# Fitting a nanobody to a spider DUF3421 protein

The site on this DUF3421 domain-containing protein, from spiders of the Araneoidea, poses a problem of mixed chemistry. Its loops and strands set aspartates and lysines beside aromatic and aliphatic side chains, so a binder must cover nonpolar surface while compensating the polar groups it strips of water. All structures and binding effects described here are computed, not measured.

Target sequence: MANARRIDPPCSPPDCPWVSMTSSSPKPKNAVYFNGKLHGDEAYIGRVYDDGCYLVGTAIPSKKKCIYLNKRLEIKSTDTYDILTCDCGNPLDFLPMGLDSNLLFVAGGDEDDCLYCSRVVDGENTYYGWADKAINTVYIPRESSVGPNKLKRDFCITDP

Starting nanobody (VHH): ELQLVESGGGLVQAGGSLTVSCAASGFTISNYNMGWSRQAPGKERELVAYILKWGATIYEDTVKGRFTISRDNAKNTLYLQMNSLKPEDTAMYYCARYSSSPNGKDYWGQGTQVTVSG

This is the structural model for those sequences.
């Protein structure tokens, strides 16, 4: 069934394994953290398997959930998600959108499409979501009259 | 072979409506993110409308509420319905298929001219 798509490759530098989370899971010690907060809670890079596709979202382990924008651009929340970790140091960083790079971190997608990890900072809030490289657009779980394209937007990259 | 052929452009009076079409061959449009961009003389090409392979749509702010992107998967054709046209909408309109891969290329049609008078 579709669960075969959830087997991650073995960890290696700059490899960053995804760890499965449920409502009973403690936050992994090696969860990748860039000091972001969402409404006062620590925000982490998460992903959710939704309708055949891995979608990046904002994991909030303190609230036992990951929030994300689905394929129909609707905000969703779930207690069943993966959280990004790094066992081999943190090889990840963020690059402002608009800069060309072949180092983009493929954090999601399906068998046909790559989706990238994005970050948007809006005042005190940090959102993680997925991204479409082709038009430099981010898809984050945020309700606002100001669209995500008007805010500082970053792609996640891996250092070689 | 992969082709994107735009049609339906022309001269239209301000306040009028026009639909441009993009016939695709060599691939199935519903498997790709697709879009319309436009370029006026002396200006940079700008994204006008974008449709995700999954069906969700995104519009540039100045065309929201006036333009509608859609597709007919049976005809393998992408559309842009343009209503309440203004002289500033005058441009060459291009259809594009976008790549989702790090090293992939986007593919562009030759364009169709839309001219809004008056």
């Amino acid at each position: 069934m579709a669960n075969a798509r959830r087997i991650d490759p073995p960890c290696s530098p700059p490899d960053c394994p995804w760890v499965s989370m449920t409502s009973s899971s403690p936050k992994p010690k090696n969860a990748v953290y860039f000091n972001g907060k969402l409404h006062g809670d620590e925000a982490y890079i998460g992903r959710v398997y939704d309708d055949g596709c891995y979608l990046v979202g904002t994991a909030i382990p303190s609230k036992k959930k990951c929030i994300y924008l689905n394929k129909r651009l609707e905000i969703k929340s779930t207690d069943t998600y993966d959280i990004l970790t790094c066992d081999c140091g943190n090889p990840l960083d963020f690059l402002p959108m608009g800069l060309d790079s072949n180092l983009l971190f493929v954090a999601g997608g399906d068998e046909d499409d790559c989706l990238y990890c994005s970050r948007v900072v809006d005042g005190e809030n940090t959102y993680y979501g997925w991204a479409d490289k082709a038009i430099n657009t981010v898809y984050i779980p945020r309700e606002s009259s100001v669209g995500p394209n008007k805010l500082k937007r970053d792609f996640c990259i891996t250092d070689p | 072979e992969l082709q994107l052929v735009e049609s339906g452009g022309g001269l239209v009076q301000a306040g009028g409506s026009l639909t441009v079409s993009c016939a695709a061959s060599g691939f199935t449009i519903s498997n790709y993110n697709m879009g319309w961009s436009r370029q006026a003389p002396g200006k940079e090409r700008e994204l006008v409308a974008y449709i995700l392979k999954w069906g969700a749509t995104i519009y540039e702010d100045t065309v929201k509420g006036r333009f509608t992107i859609s597709r007919d998967n049976a005809k393998n054709t992408l559309y842009l319905q343009m209503n309440s046209l203004k002289p500033e909408d005058t441009a060459m309109y291009y259809c594009a298929r976008y790549s989702s891969s790090p090293n992939g290329k986007d593919y562009w049609g030759q364009g169709t001219q839309v001219t809004v008078s008056g």

Numbering runs sequentially along each chain and follows no antibody scheme. Each mutant makes one replacement in the template, the best nanobody so far.

## 1. W54->Y

W54->Y, in CDR2, comes out behind the template in the prediction. The tryptophan rests against C53, K71, L115 and W130 of the target. The mutant cannot be placed reliably, but a single ring plausibly covers less of this broad patch.

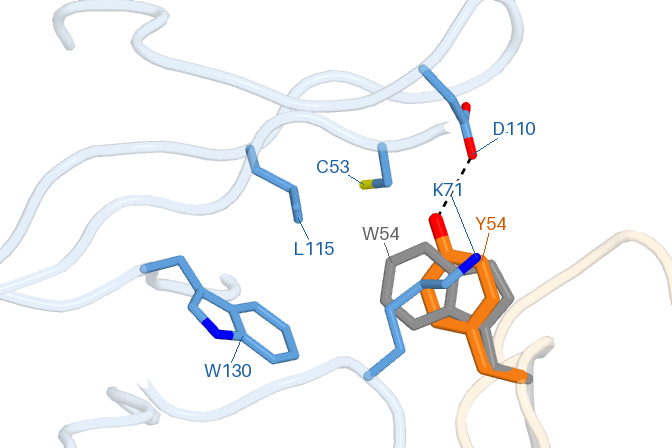
W54->Y, with the old side chain gray, the new one orange, and target residues including K71, L115 and W130 blue. Dashes in these pictures mark polar contacts in a single prediction; only those that persist from model to model count as bonds in the text.

## 2. Y50->I

Y50->I, also in CDR2, is predicted to be neutral, and the template keeps its tyrosine. Y50 hydrogen-bonds to target D132 and lies against both D132 and I135. Isoleucine's contacts are uncertain, though its tolerance suggests that nonpolar bulk may matter more here than the hydroxyl.

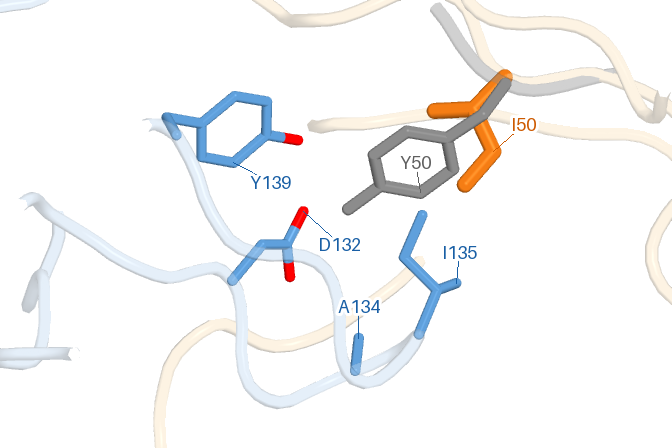
Y50->I overlaid on the template's pose, near target D132 and I135.

## 3. Y50->R

Y50->R gives a poorer predicted binder. Arginine could in principle pair with target D132, but no dependable model supports this. A flexible, charged side chain probably suits the neighbouring target I135 less well than tyrosine or isoleucine.

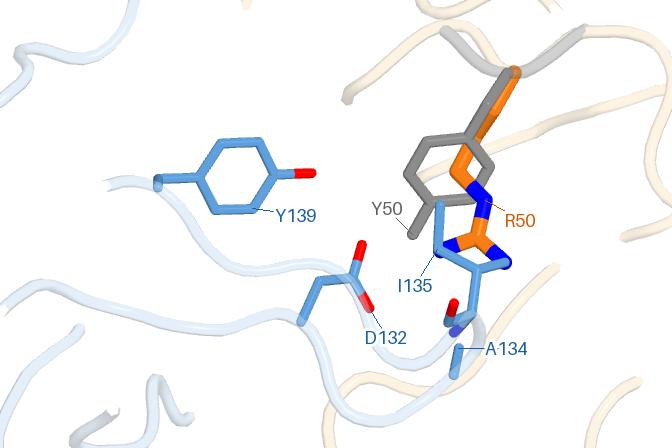
Y50->R overlaid beside target D132, I135 and Y139.

## 4. Y98->L

In CDR3, Y98->L is predicted to be deleterious. The tyrosine covers A134 and I135 on a target loop. The mutant's arrangement is unresolved, but since leucine is also hydrophobic, the ring's reach or flat shape seems to count.

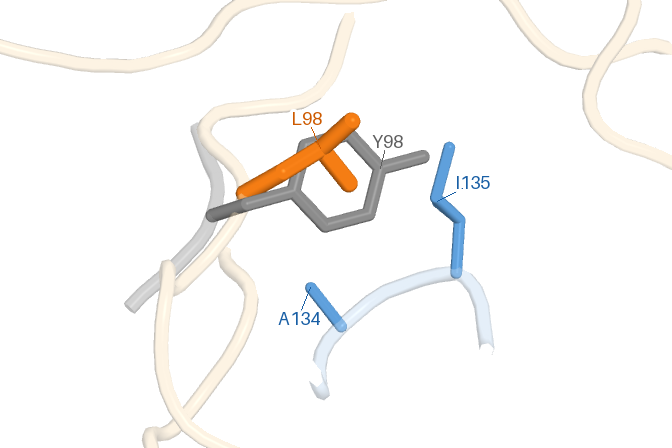
Y98->L overlaid beside target A134 and I135.

## 5. A56->Q

The CDR2 replacement A56->Q comes out level in the prediction and is not kept. Glutamine preserves alanine's contacts with target R72 and L73 and adds a hydrogen bond to the R72 backbone. Elsewhere, binder S100 and S101 gain hydrogen bonds to target C114 and K133, while binder W54 loses touch with target L115. These changes may offset one another.

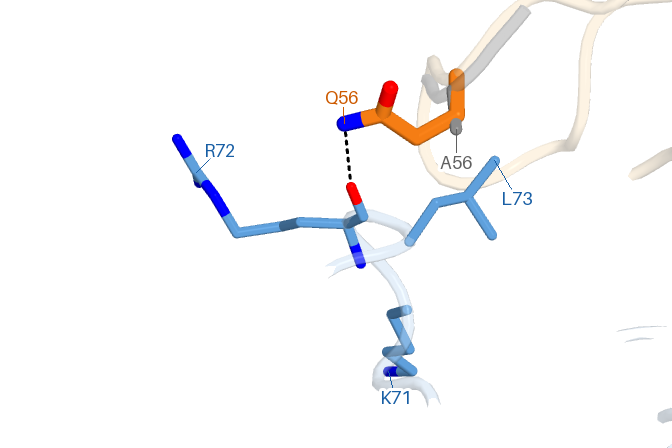
A56->Q with target K71, R72 and L73.

## 6. Y98->E

With Y98->E, the nanobody falls behind in the prediction. No reliable geometry emerges, but the likely cost is trading a ring for a carboxylate beside nonpolar target A134 and I135, with acidic D132 close by.

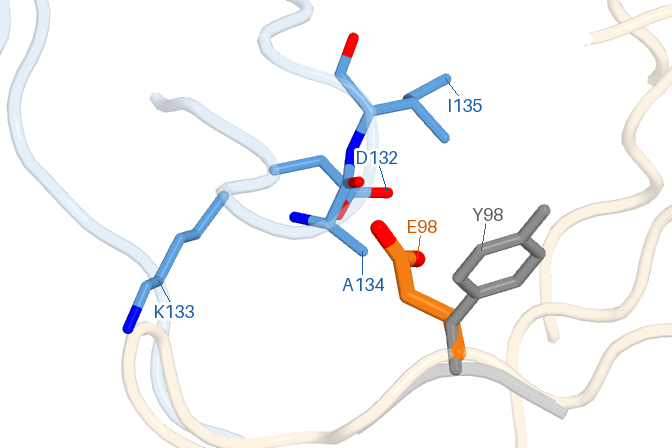
Y98->E overlaid near target D132, K133, A134 and I135.

## 7. K53->N

K53->N, in CDR2, is predicted to be deleterious. The lysine forms salt bridges with D110 and D113 in an acidic loop of the target. Asparagine's position is uncertain, but it is shorter and uncharged, and presumably forfeits that attraction.

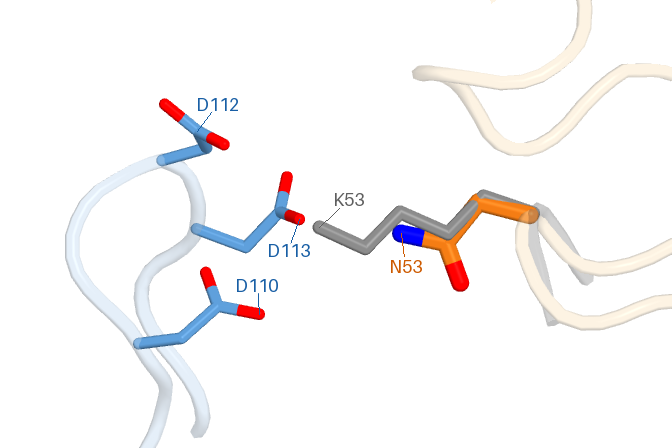
K53->N overlaid near target D110, D112 and D113.

## 8. W54->D

The W54->D mutant is a poorer predicted binder, and its complex is not modelled with confidence. Aspartate offers little surface to target C53, K71, L115 and W130, and would bring a like charge near target D110. As with tyrosine, loss of the broad indole is a plausible cause.

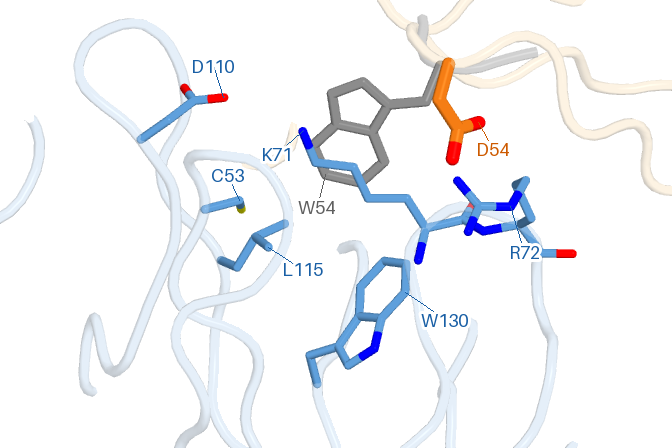
W54->D overlaid among target K71, D110, L115 and W130.

## 9. S101->L

S101->L, in the binder's CDR3, comes out ahead in the prediction and becomes the template. Serine only grazes target Y116, whereas leucine brushes D112, C114, Y116 and K133. Next door, binder S100 gains a hydrogen bond to the backbone of target C114. Leucine may help seat the loop, although such light contacts do not fully explain the gain.

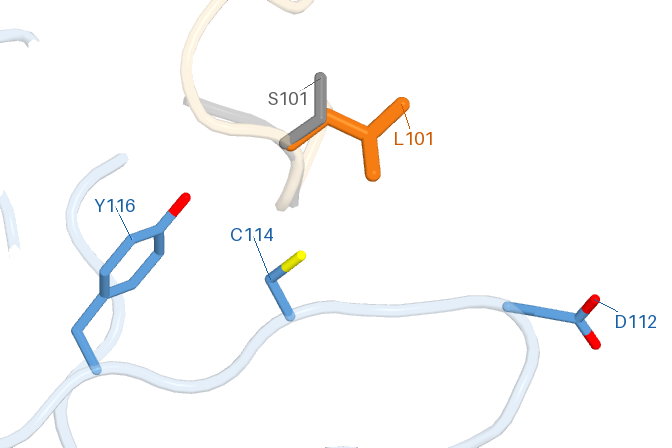
S101->L with target D112, C114 and Y116.

## 10. K53->N

Repeated on the template carrying L101, K53->N again gives a poorer predicted binder. Here the lysine pairs with target D110 and D113 and also leans on D113. The mutant has no trustworthy pose, but the altered CDR3 apparently does not make up for the missing charge.

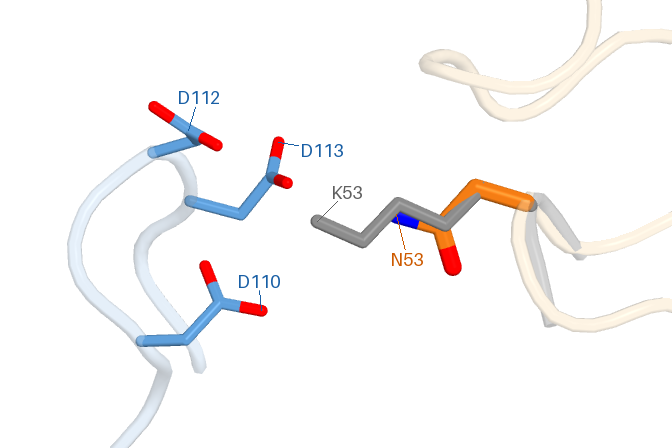
K53->N overlaid on the L101 template, near target D110, D112 and D113.

## 11. K53->H

K53->H comes out far behind in the prediction. Histidine is mostly uncharged at neutral pH and lacks lysine's reach, so it probably cannot sustain the salt bridges to target D110 and D113. Without a reliable structure, the size of the loss remains unexplained.

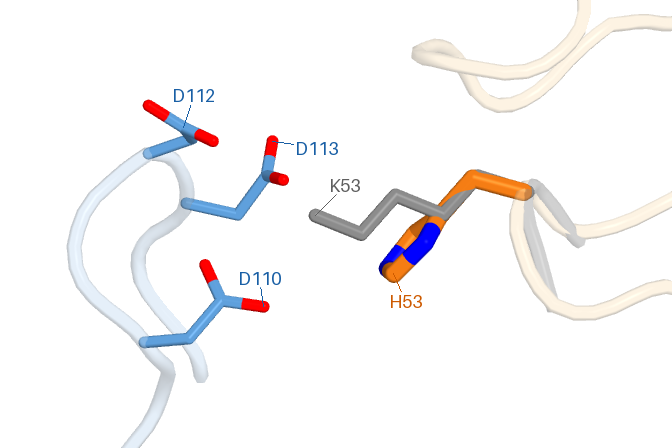
K53->H overlaid beside target D110, D112 and D113.

## 12. L52->P

L52->P, in CDR2, is predicted to be strongly deleterious. The leucine makes only glancing contact with target K71, L73, W130, D132 and Y139, so lost packing seems an insufficient cause. Proline restricts the backbone and may distort the loop bearing binder K53 and W54, though the mutant's placement is too uncertain to confirm this.

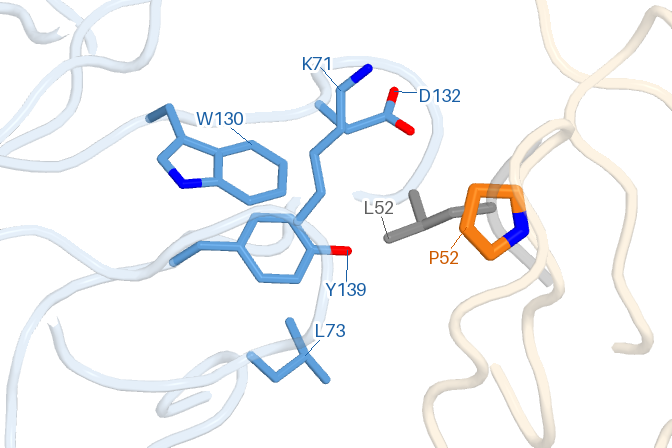
L52->P among target K71, L73, W130, D132 and Y139.

## 13. L101->E

L101->E yields a much poorer predicted binder. Leucine sits lightly against target D112, C114, Y116 and K133, and the model does not settle where glutamate goes. Repulsion from the target's acidic loop, which includes D112 and D113, is a reasonable inference.

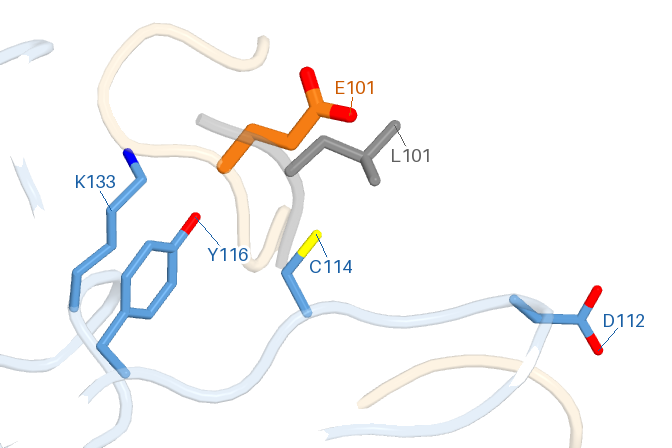
L101->E overlaid near target D112, C114, Y116 and K133.

## 14. Y50->N

The prediction puts Y50->N far behind the template. Tyrosine's contacts with target D132 and I135 give way to no well-defined arrangement. Isoleucine is tolerated in the starting design, whereas arginine and now asparagine fare badly, which points to a need for hydrophobic surface at this position.

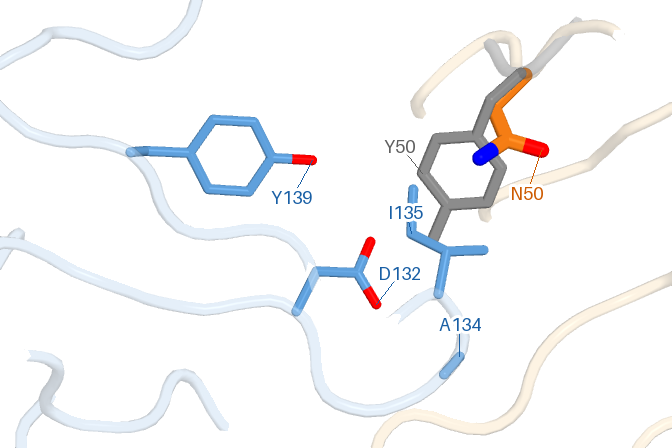
Y50->N overlaid beside target D132, I135 and Y139.

## 15. L52->Y

L52->Y is predicted to be strongly beneficial and is carried forward with L101. Where leucine merely skims the surface, tyrosine presses against target D132 and Y139 and hydrogen-bonds to both. Binder W54 gains a hydrogen bond to the backbone of target K71 but leaves target C53, and binder A56 parts from target L73. The ring appears to fill a loosely occupied space while delivering its hydroxyl to two polar partners.

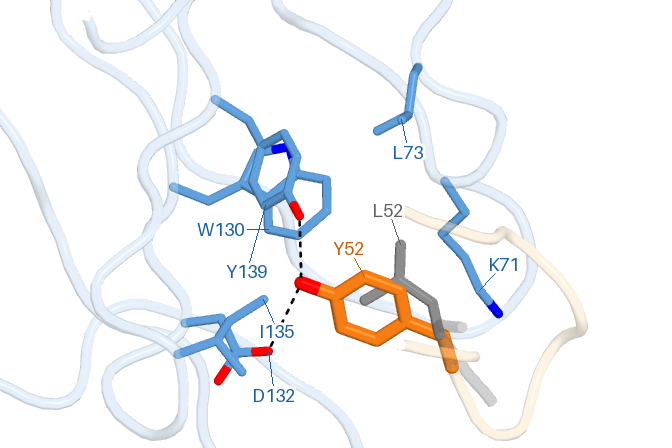
L52->Y with target W130, D132, I135 and Y139.

## 16. S100->N

S100->N, in CDR3, makes a better predicted binder and joins the template. Serine hydrogen-bonds to target D113 and the C114 backbone, and through its own backbone to Y116. Asparagine uses its backbone to bond with target D113 and Y116, lies against C114, Y116 and D132, and adds hydrogen bonds to D132 and the backbones of K133 and A134.

Binder L101 also gains a backbone hydrogen bond to target D113, while binder K53 loses its salt bridge to that aspartate. The longer amide seems to link two stretches of the target, in a network that outweighs the lost ion pair.

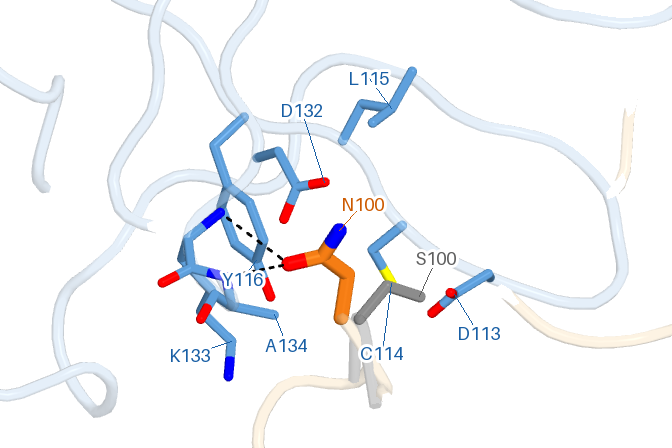
S100->N with target D113, C114, Y116, D132, K133 and A134.

## 17. Y52->I

Y52->I falls far behind in the prediction. Isoleucine still touches target Y139, but loses both hydrogen bonds and the packing against D132. Binder W54 gives up its bond to target K71 and returns to C53, while binder A56 and P102 pick up contacts with target L73 and C114. Much of this reverses mutant 15, suggesting that aliphatic contact cannot replace the ring and its hydroxyl.

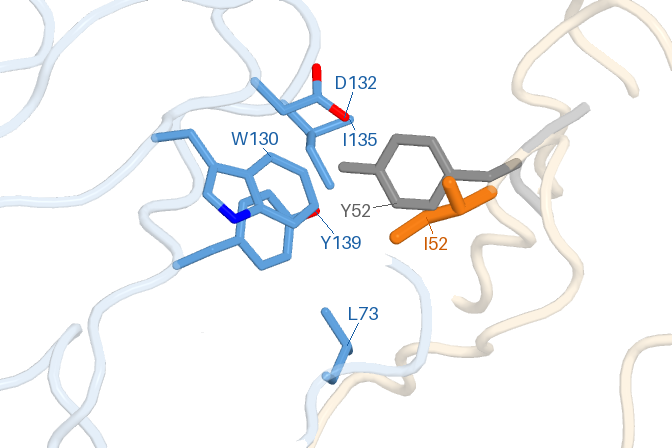
Y52->I with target L73, W130, D132 and Y139.

## 18. N33->Y

N33->Y, in CDR1, is predicted to be deleterious. In this template, asparagine scarcely reaches target D113 and D132. Tyrosine lies against D113, and binder Y52 gains contact with target W130. These added contacts do not explain the loss, though a bulky ring might shield the aspartate from water without compensating it.

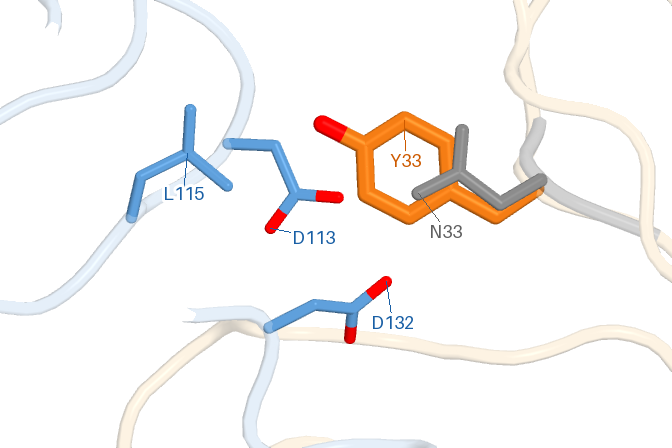
N33->Y with target D113, L115 and D132.

## What the target asks of a binder

The best design is mutant 16, which carries L52->Y/S100->N/S101->L and is a far better predicted binder than the starting nanobody.

Final sequence: ELQLVESGGGLVQAGGSLTVSCAASGFTISNYNMGWSRQAPGKERELVAYIYKWGATIYEDTVKGRFTISRDNAKNTLYLQMNSLKPEDTAMYYCARYSNLPNGKDYWGQGTQVTVSG

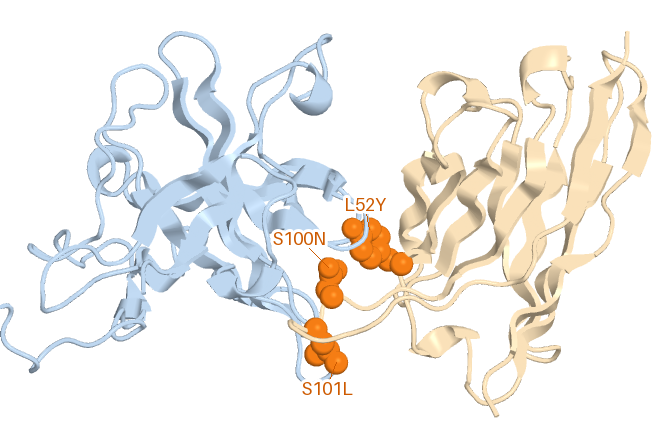
The final complex, with the target pale blue, the binder pale orange and the side chains of L52->Y/S100->N/S101->L as orange spheres.

This confidently modelled interface centres on target D132, which hydrogen-bonds with binder Y50, Y52 and N100. The predictions favor tyrosine at binder position 52, where it also engages target Y139, and asparagine at 100, where it reaches the target backbone. Around these, they favor hydrophobic bulk at 50 and tyrosine at 98 against target I135, tryptophan at 54 against target K71, lysine at 53 paired with target D110, and leucine at 101.

The predictions disfavor acidic side chains at binder positions 54, 98 and 101, loss of the charge at 53, and arginine or asparagine at 50. They also argue against shrinking the aromatics at 54 and 98, placing proline or an aliphatic residue at 52, and enlarging 33 to tyrosine.